Researcher: This site on antibiotic biosynthesis monooxygenase mixes greasy and charged side chains across a helical patch and a neighbouring strand. How does a nanobody cover such a surface while satisfying the polar groups it takes out of water?

The target sequence is: MVKKAIWVMLKAKPGKEAEVEAFLSQGGAMANEEPLTVNWYGVKIAPGMYGVFDTFADEEGRDAHLNGEIAKALMASAPDLFSNEIKIEKMEVLASK

The starting nanobody is: QVQLVESGGGMVQPGGSLRLSCAASGFAIRETWNSWVRRAPGKGPEWVSTIKPGGGGTSYADSVKGRFTISRDNAKNTLYLQMNSLKPEDTALYYCATLLERRGTITLHWGQGTQVTVSS

Here is the predicted structure of the unmutated complex.
């Protein structure tokens, strides 16, 4: 049962939309290697606007994800890909199925 | 305002050493996840090393283990990367990045970078 989550909104720099979509696809593949990350969704909200929603059983799993390869890739790639201030919102899951 | 300013880059021969600095302002570096990232010519960005908040430990990419050491000086609010036994493959723009948490929100910040060139 998931109890913790993260949300991140990502706005692509003009002309970087394909690269951001590739980055999100790679993030999904990397999430499969994270045993404590229960769900991971990279989504397109609108042209040039994306997000990541991911869920965890507890804070231990969420902290492991924030120490993981996806977070490292985000820190490495963000200056090239995104125009927004990157904010990672920690959340509690109130309901899930 | 949160700022990160890198320095200490330069040209060095293979086998040489350099120490990079990342001066932080607007937050206490001891309380954040601090990383070095590099971008080599013709390659995408590569995570190099991370030091965790407090005394939570350090980690390194396999390509730099045993040669590079990340550290910080909390009194100077500065992150360091000691680079020894440098190779031409280490040539890159190096920048620091930080994850700063306040009230359940984590923000990502990075500097402009400092160039390291390793060549004969």

Modeller: The structures and binding changes described here are all computed predictions, not experimental observations. Numbering runs sequentially along each chain, with no antibody scheme.

The binder's CDR3 lies along the strand, where G104, I106 and L108 form backbone hydrogen bonds with target K90, I88 and I86, and E101 makes a salt bridge with K90. Binder S35, L99 and L108 meet the target's helical M75. Framework residues cover target K72 and the stretch from A76 to D80. This design is our reference until another beats it.

Researcher: Is S35D in the binder expected to enhance or reduce affinity?

Modeller: It is expected to do neither, so the reference stays. Aspartate rests against target M75 as serine does, and binder L108 picks up a contact with target I88, without evident benefit.

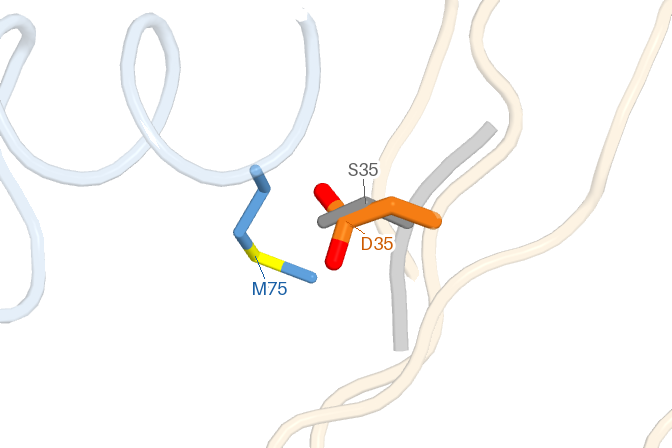
S35D beside target M75, with the old side chain gray, the new one orange and target residues blue. Throughout, dashed lines are the polar contacts of just the one model drawn; the discussion ignores those that don't recur across predictions.

Researcher: Is E101R/L108E likely to harm binding?

Modeller: Yes, it is predicted to be very harmful. No reliable bound arrangement emerges, so any explanation is inference. Arginine would face the like charge of target K90, while glutamate would bring charge where leucine touches target M75 and I86. Either could be responsible.

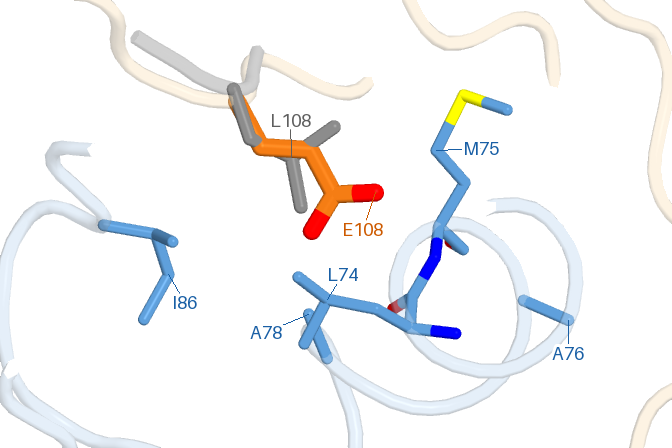
L108E laid onto the earlier design's pose, with target L74, M75, A76, A78 and I86.

Researcher: Is E101N an upgrade over the reference?

Modeller: No, it's a large predicted downgrade. Glutamate lies against target K90 and pairs with its charge, whereas the asparagine design cannot be placed with confidence. The shorter, neutral side chain may fail to reach the lysine.

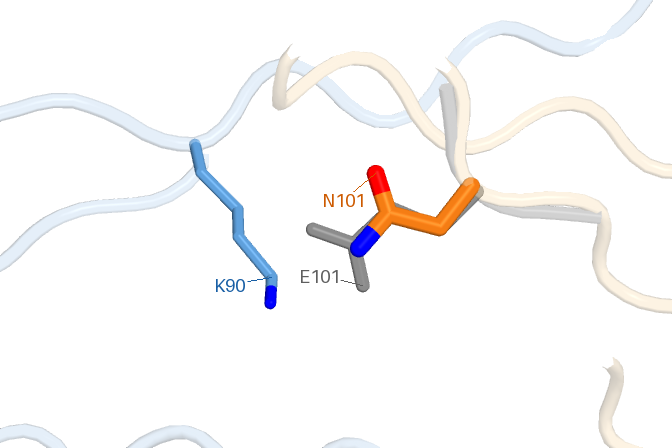
E101N with target K90.

Researcher: Does I106Q/T107R make this a weaker binder?

Modeller: Yes, far weaker by prediction, and its placement is uncertain. Glutamine puts a polar group where isoleucine nestles against target L66 and I88. Arginine replaces a threonine that only grazes target E85, I86 and K87. Lost hydrophobic contact is a plausible cause, but the two changes aren't separated.

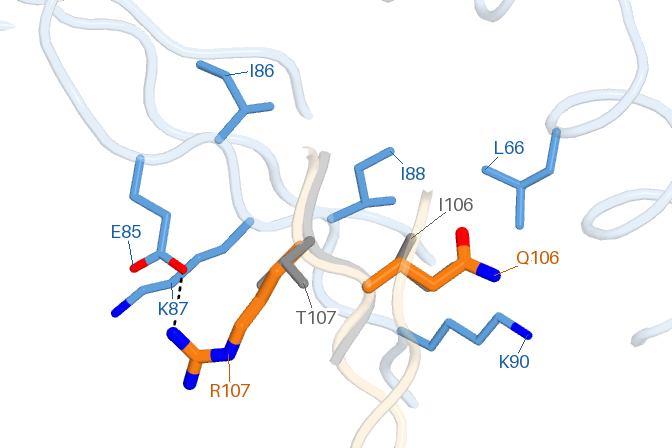
I106Q/T107R among target L66, E85, I86, K87, I88 and K90.

Researcher: Should we expect S35L/T105L to raise or lower affinity?

Modeller: It is expected to lower it. Leucine 35 still touches target M75. In CDR3, leucine 105 keeps contact with target K87 and E89 but lacks the hydroxyl that hydrogen-bonds to E89. That loss may matter, as may the extra bulk at 35.

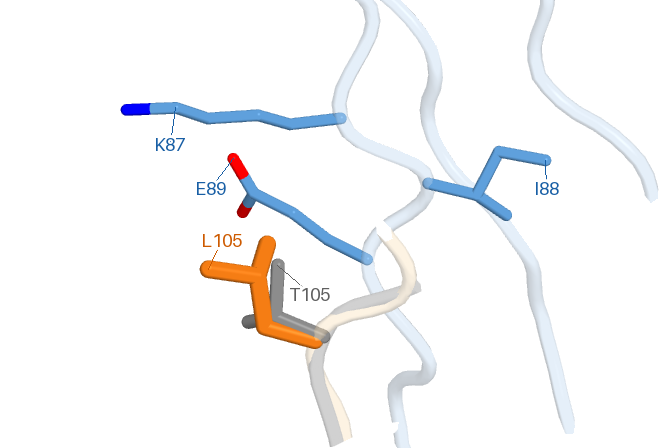
T105L beside target K87, I88 and E89.

Researcher: Is L108K likely to hurt binding?

Modeller: Yes, the prediction is severe harm, with no dependable model of the complex. Leucine spans target M75 and I86, linking helix and strand. Lysine's charged tip would probably be costly to bury between those nonpolar side chains.

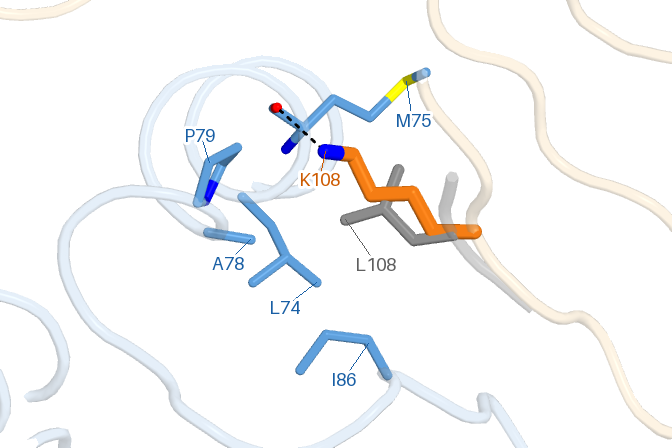
L108K among target L74, M75, A78, P79 and I86.

Researcher: Does I106E/L108F improve on the reference?

Modeller: No, it's modelled as a steep downgrade, and the new contacts can't be trusted. Glutamate would put charge against target L66 and I88, and phenylalanine might crowd leucine's space by target M75 and I86. The pair doesn't tell us whether phenylalanine alone is tolerated.

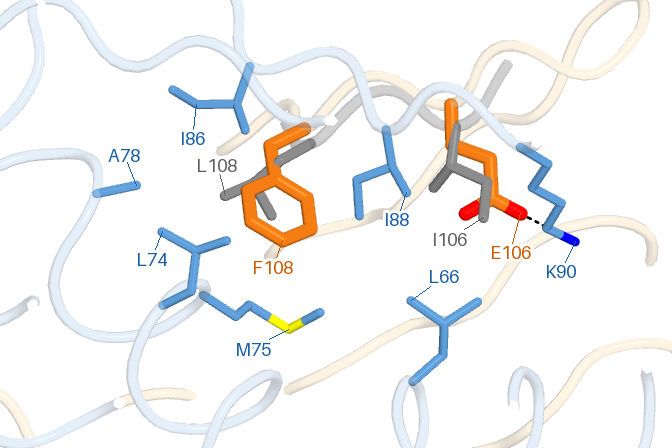
I106E/L108F with target L66, M75, I86, I88 and their neighbours.

Researcher: Does T32A/T107F weaken binding?

Modeller: No, predicted binding is stronger, and this becomes the reference. Position 32 in CDR1 makes no lasting target contact either way. At 107, threonine's glancing touch gives way to a ring lying against target E85 and K87, presumably along their hydrocarbon stems. That makes T107F the likelier contributor, though it isn't isolated.

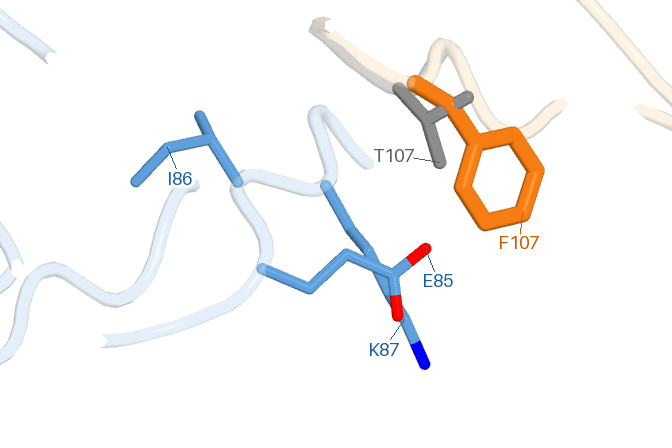
T107F beside target E85, I86 and K87.

Researcher: With those two carried forward, is L99H expected to enhance or reduce affinity?

Modeller: It is expected to reduce it. This CDR3 leucine sits against target M75, which histidine hardly reaches. Binder L108 also leaves M75 for target L74 and I88, while binder A97 gains contact with M75. The rearranged packing seems a poor substitute for two leucines around the methionine.

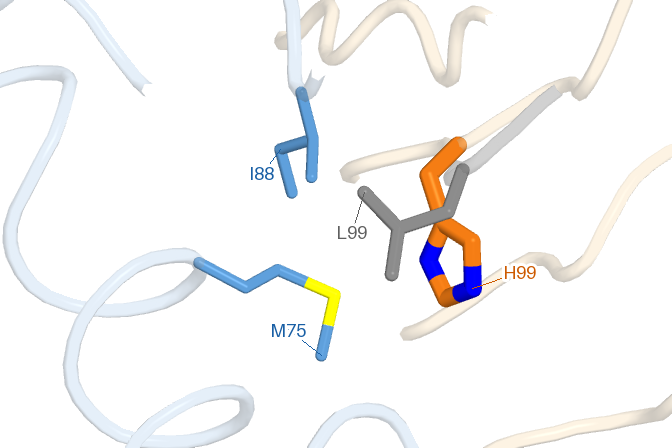
L99H with target M75 and I88.

Researcher: Is W33Y/S35F likely to be harmful?

Modeller: Yes, the computed loss of binding is large. In CDR1, tryptophan's packing against target L66 and N67 becomes a tyrosine hydrogen bond to N67, and phenylalanine 35 still meets target M75. Further away, binder Y95 loses both its hydrogen bond to the target's A76 backbone and its contact with P79. Bulk at 35 may shift the framework, though either change could contribute.

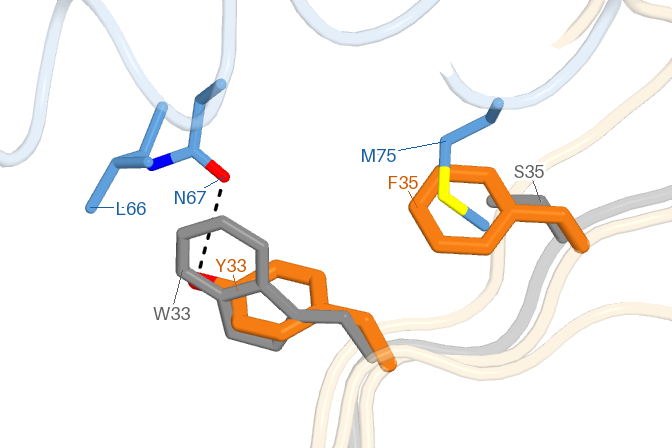
W33Y/S35F beside target L66, N67 and M75.

Researcher: Is S35G an upgrade for binding?

Modeller: No, it's predicted to be a sideways move, so serine stays. Glycine nearly loses touch with target M75, but binder V37 and A97 gain contact with it, which may compensate.

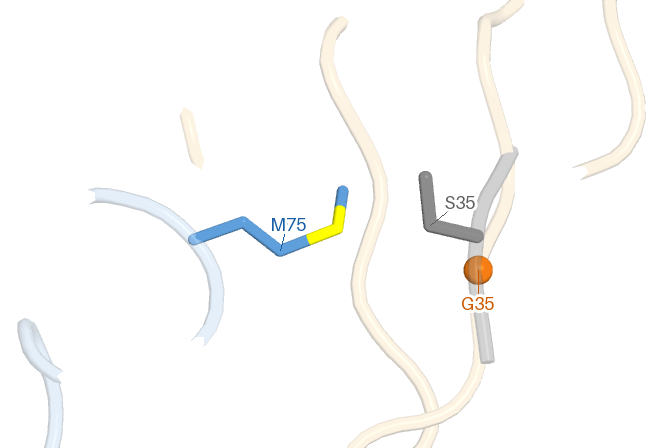
S35G with target M75.

Researcher: Does G104E make the nanobody a weaker binder?

Modeller: No, it is modelled as a stronger one and becomes the reference. Both residues make the same backbone hydrogen bond with target K90, so the contacts don't explain the gain. Replacing flexible glycine might steady the loop.

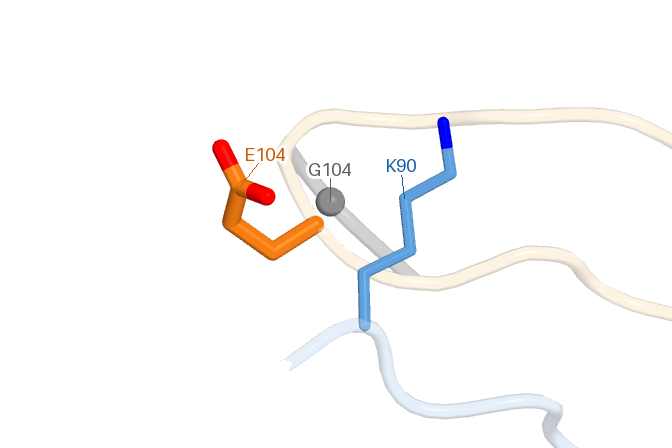
G104E beside target K90.

Researcher: Which way is E104W/I106F expected to move affinity?

Modeller: It is expected to fall. Both backbone hydrogen bonds survive, and phenylalanine touches target L66, I88 and K90, just as isoleucine does in the reference. The contacts offer no clear cause, though one or both large rings may fit less comfortably.

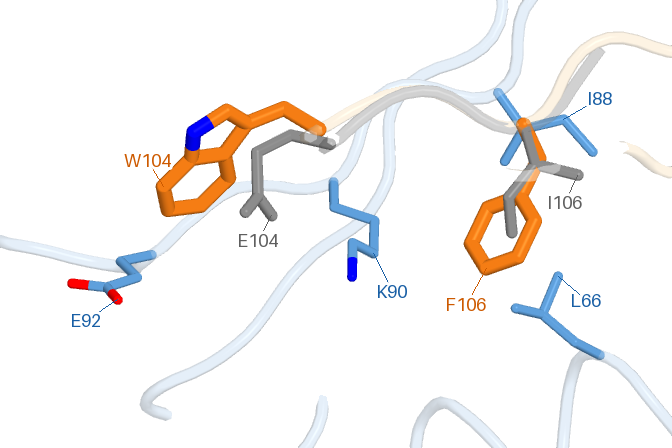
E104W/I106F with target L66, I88, K90 and E92.

Researcher: Is E104K likely to damage binding?

Modeller: No, it is predicted to be neutral, and E104 stays. The backbone bond to target K90 persists. Since reversing the charge makes so little difference, attraction to K90 is unlikely to explain glutamate's advantage over glycine.

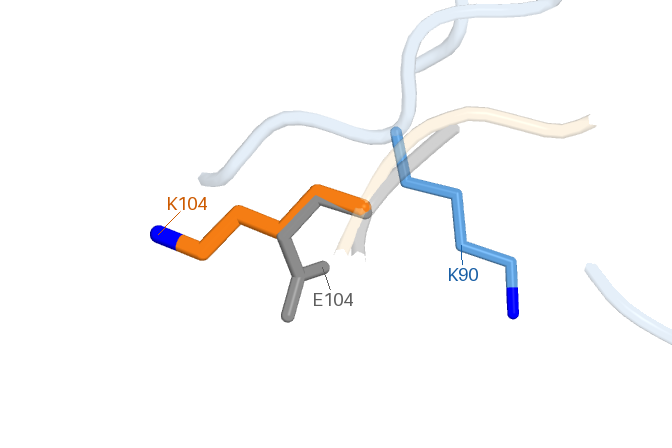
E104K beside target K90.

Researcher: Is H109Y a step up from the reference?

Modeller: No, computed binding is about level, so histidine remains. Either ring at this CDR3 position merely brushes target E85, apparently too lightly to matter.

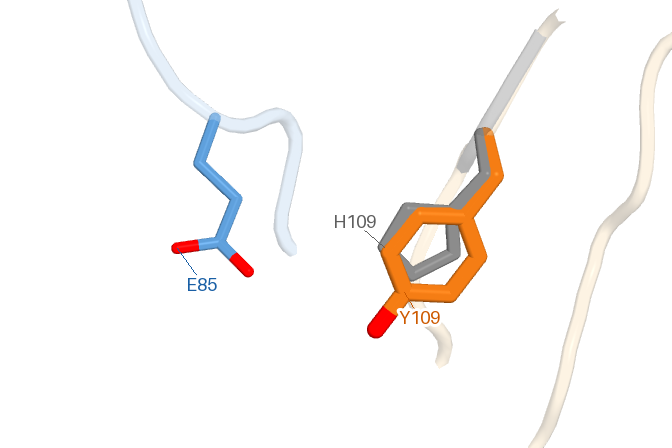
H109Y near target E85.

Researcher: Does K52N/T105H give a weaker binder?

Modeller: Yes, it is predicted to be weaker. In CDR2, position 52 loses a faint contact with target N67. Histidine 105 stays against target K87 and E89 but drops the hydrogen bond to E89. This echoes the design containing T105L and suggests that the bond is useful, although both designs carry a second change.

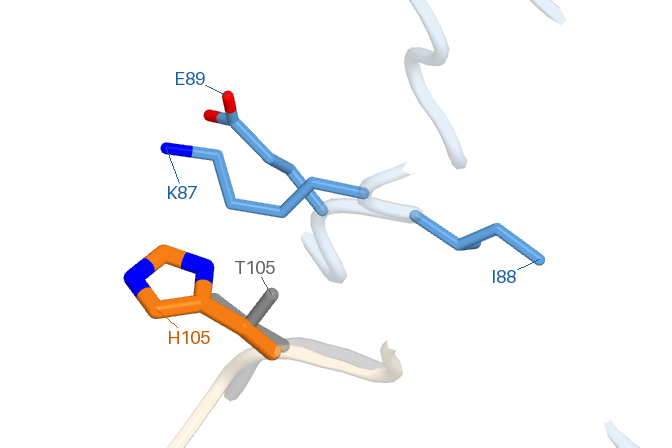
T105H beside target K87, I88 and E89.

Researcher: Is I106T expected to enhance or reduce affinity?

Modeller: It is expected to reduce it sharply. Threonine keeps the backbone hydrogen bond to target I88 but loses isoleucine's packing against L66, I88 and K90. As a lone change, it suggests that strand pairing here needs the support of a sufficiently large hydrophobic side chain.

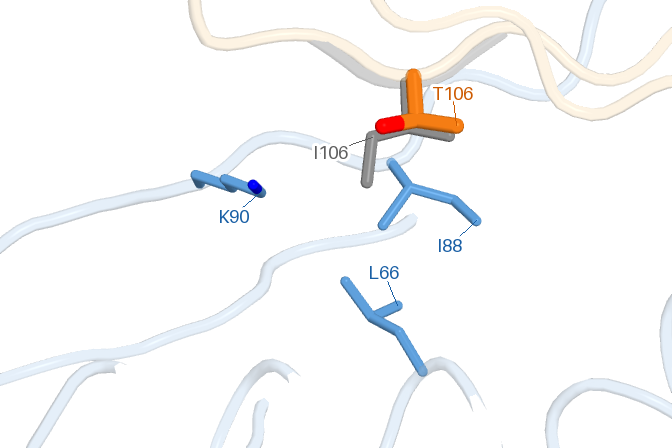
I106T with target L66, I88 and K90.

Researcher: Is W33Q/E101Q likely to harm binding?

Modeller: No, it is predicted to help, and both changes join the reference. Tryptophan 33, which by this stage hydrogen-bonds to target N67, gives way to a glutamine that only skims N67 and M75. At 101, a hydrogen bond replaces the salt bridge to target K90. Glutamine keeps glutamate's length, unlike asparagine, so reach may matter more than charge. The surrounding sequence differs from the E101N design's, however, and neither change can be credited alone.

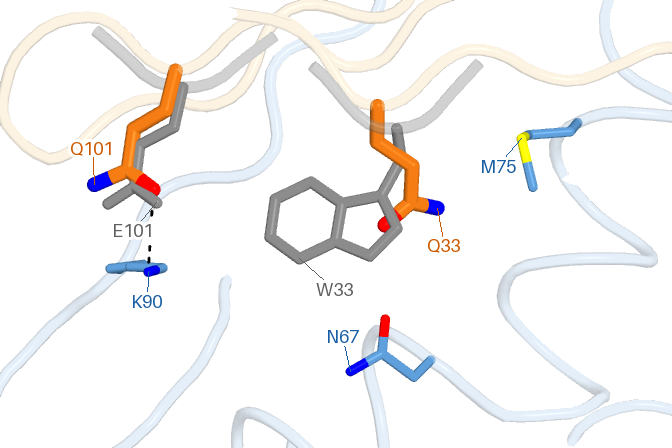
W33Q/E101Q with target N67, M75 and K90.

Researcher: Which design is best overall?

Modeller: The one carrying T32A/W33Q/E101Q/G104E/T107F. It is predicted to bind far better than the starting nanobody, and its interface is modelled with confidence.

Its sequence is: QVQLVESGGGMVQPGGSLRLSCAASGFAIREAQNSWVRRAPGKGPEWVSTIKPGGGGTSYADSVKGRFTISRDNAKNTLYLQMNSLKPEDTALYYCATLLQRRETIFLHWGQGTQVTVSS

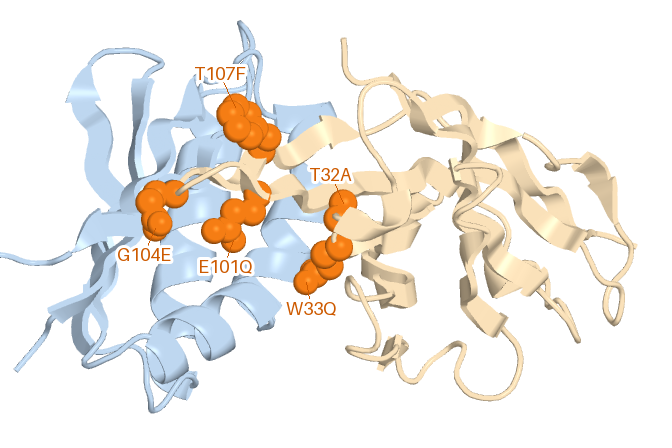
The whole final complex, with the target pale blue, the binder pale orange and side chains that differ from the start as orange spheres.

Researcher: So what does this target want from a binder?

Modeller: The predictions favor a CDR3 that pairs its backbone with the target strand and anchors it with aliphatic side chains: I106 against target L66 and I88, L108 between M75 and I86, and L99 on M75. Every design with a polar or charged replacement at those three binder positions fares worse.

Around that core, they favor glutamate over glycine at 104, with lysine serving about as well. Less certainly, because the evidence comes from paired changes, they favor an aromatic ring at 107 over target E85 and K87, threonine at 105 bonding to target E89, and a polar side chain at 101 long enough to reach target K90. Binder position 33 needn't be tryptophan, and 35 accepts serine, glycine or aspartate.

On the helical patch, the best design keeps binder V37, P45, W47 and W110 packed against the target, R39 paired with target D80, and Y95 bonded to the target's A76 backbone. The predictions argue for caution with bulk at 35 or large rings at 104 and 106 together, and most clearly against asparagine at 101, a small polar residue at 106 or a charge at 108.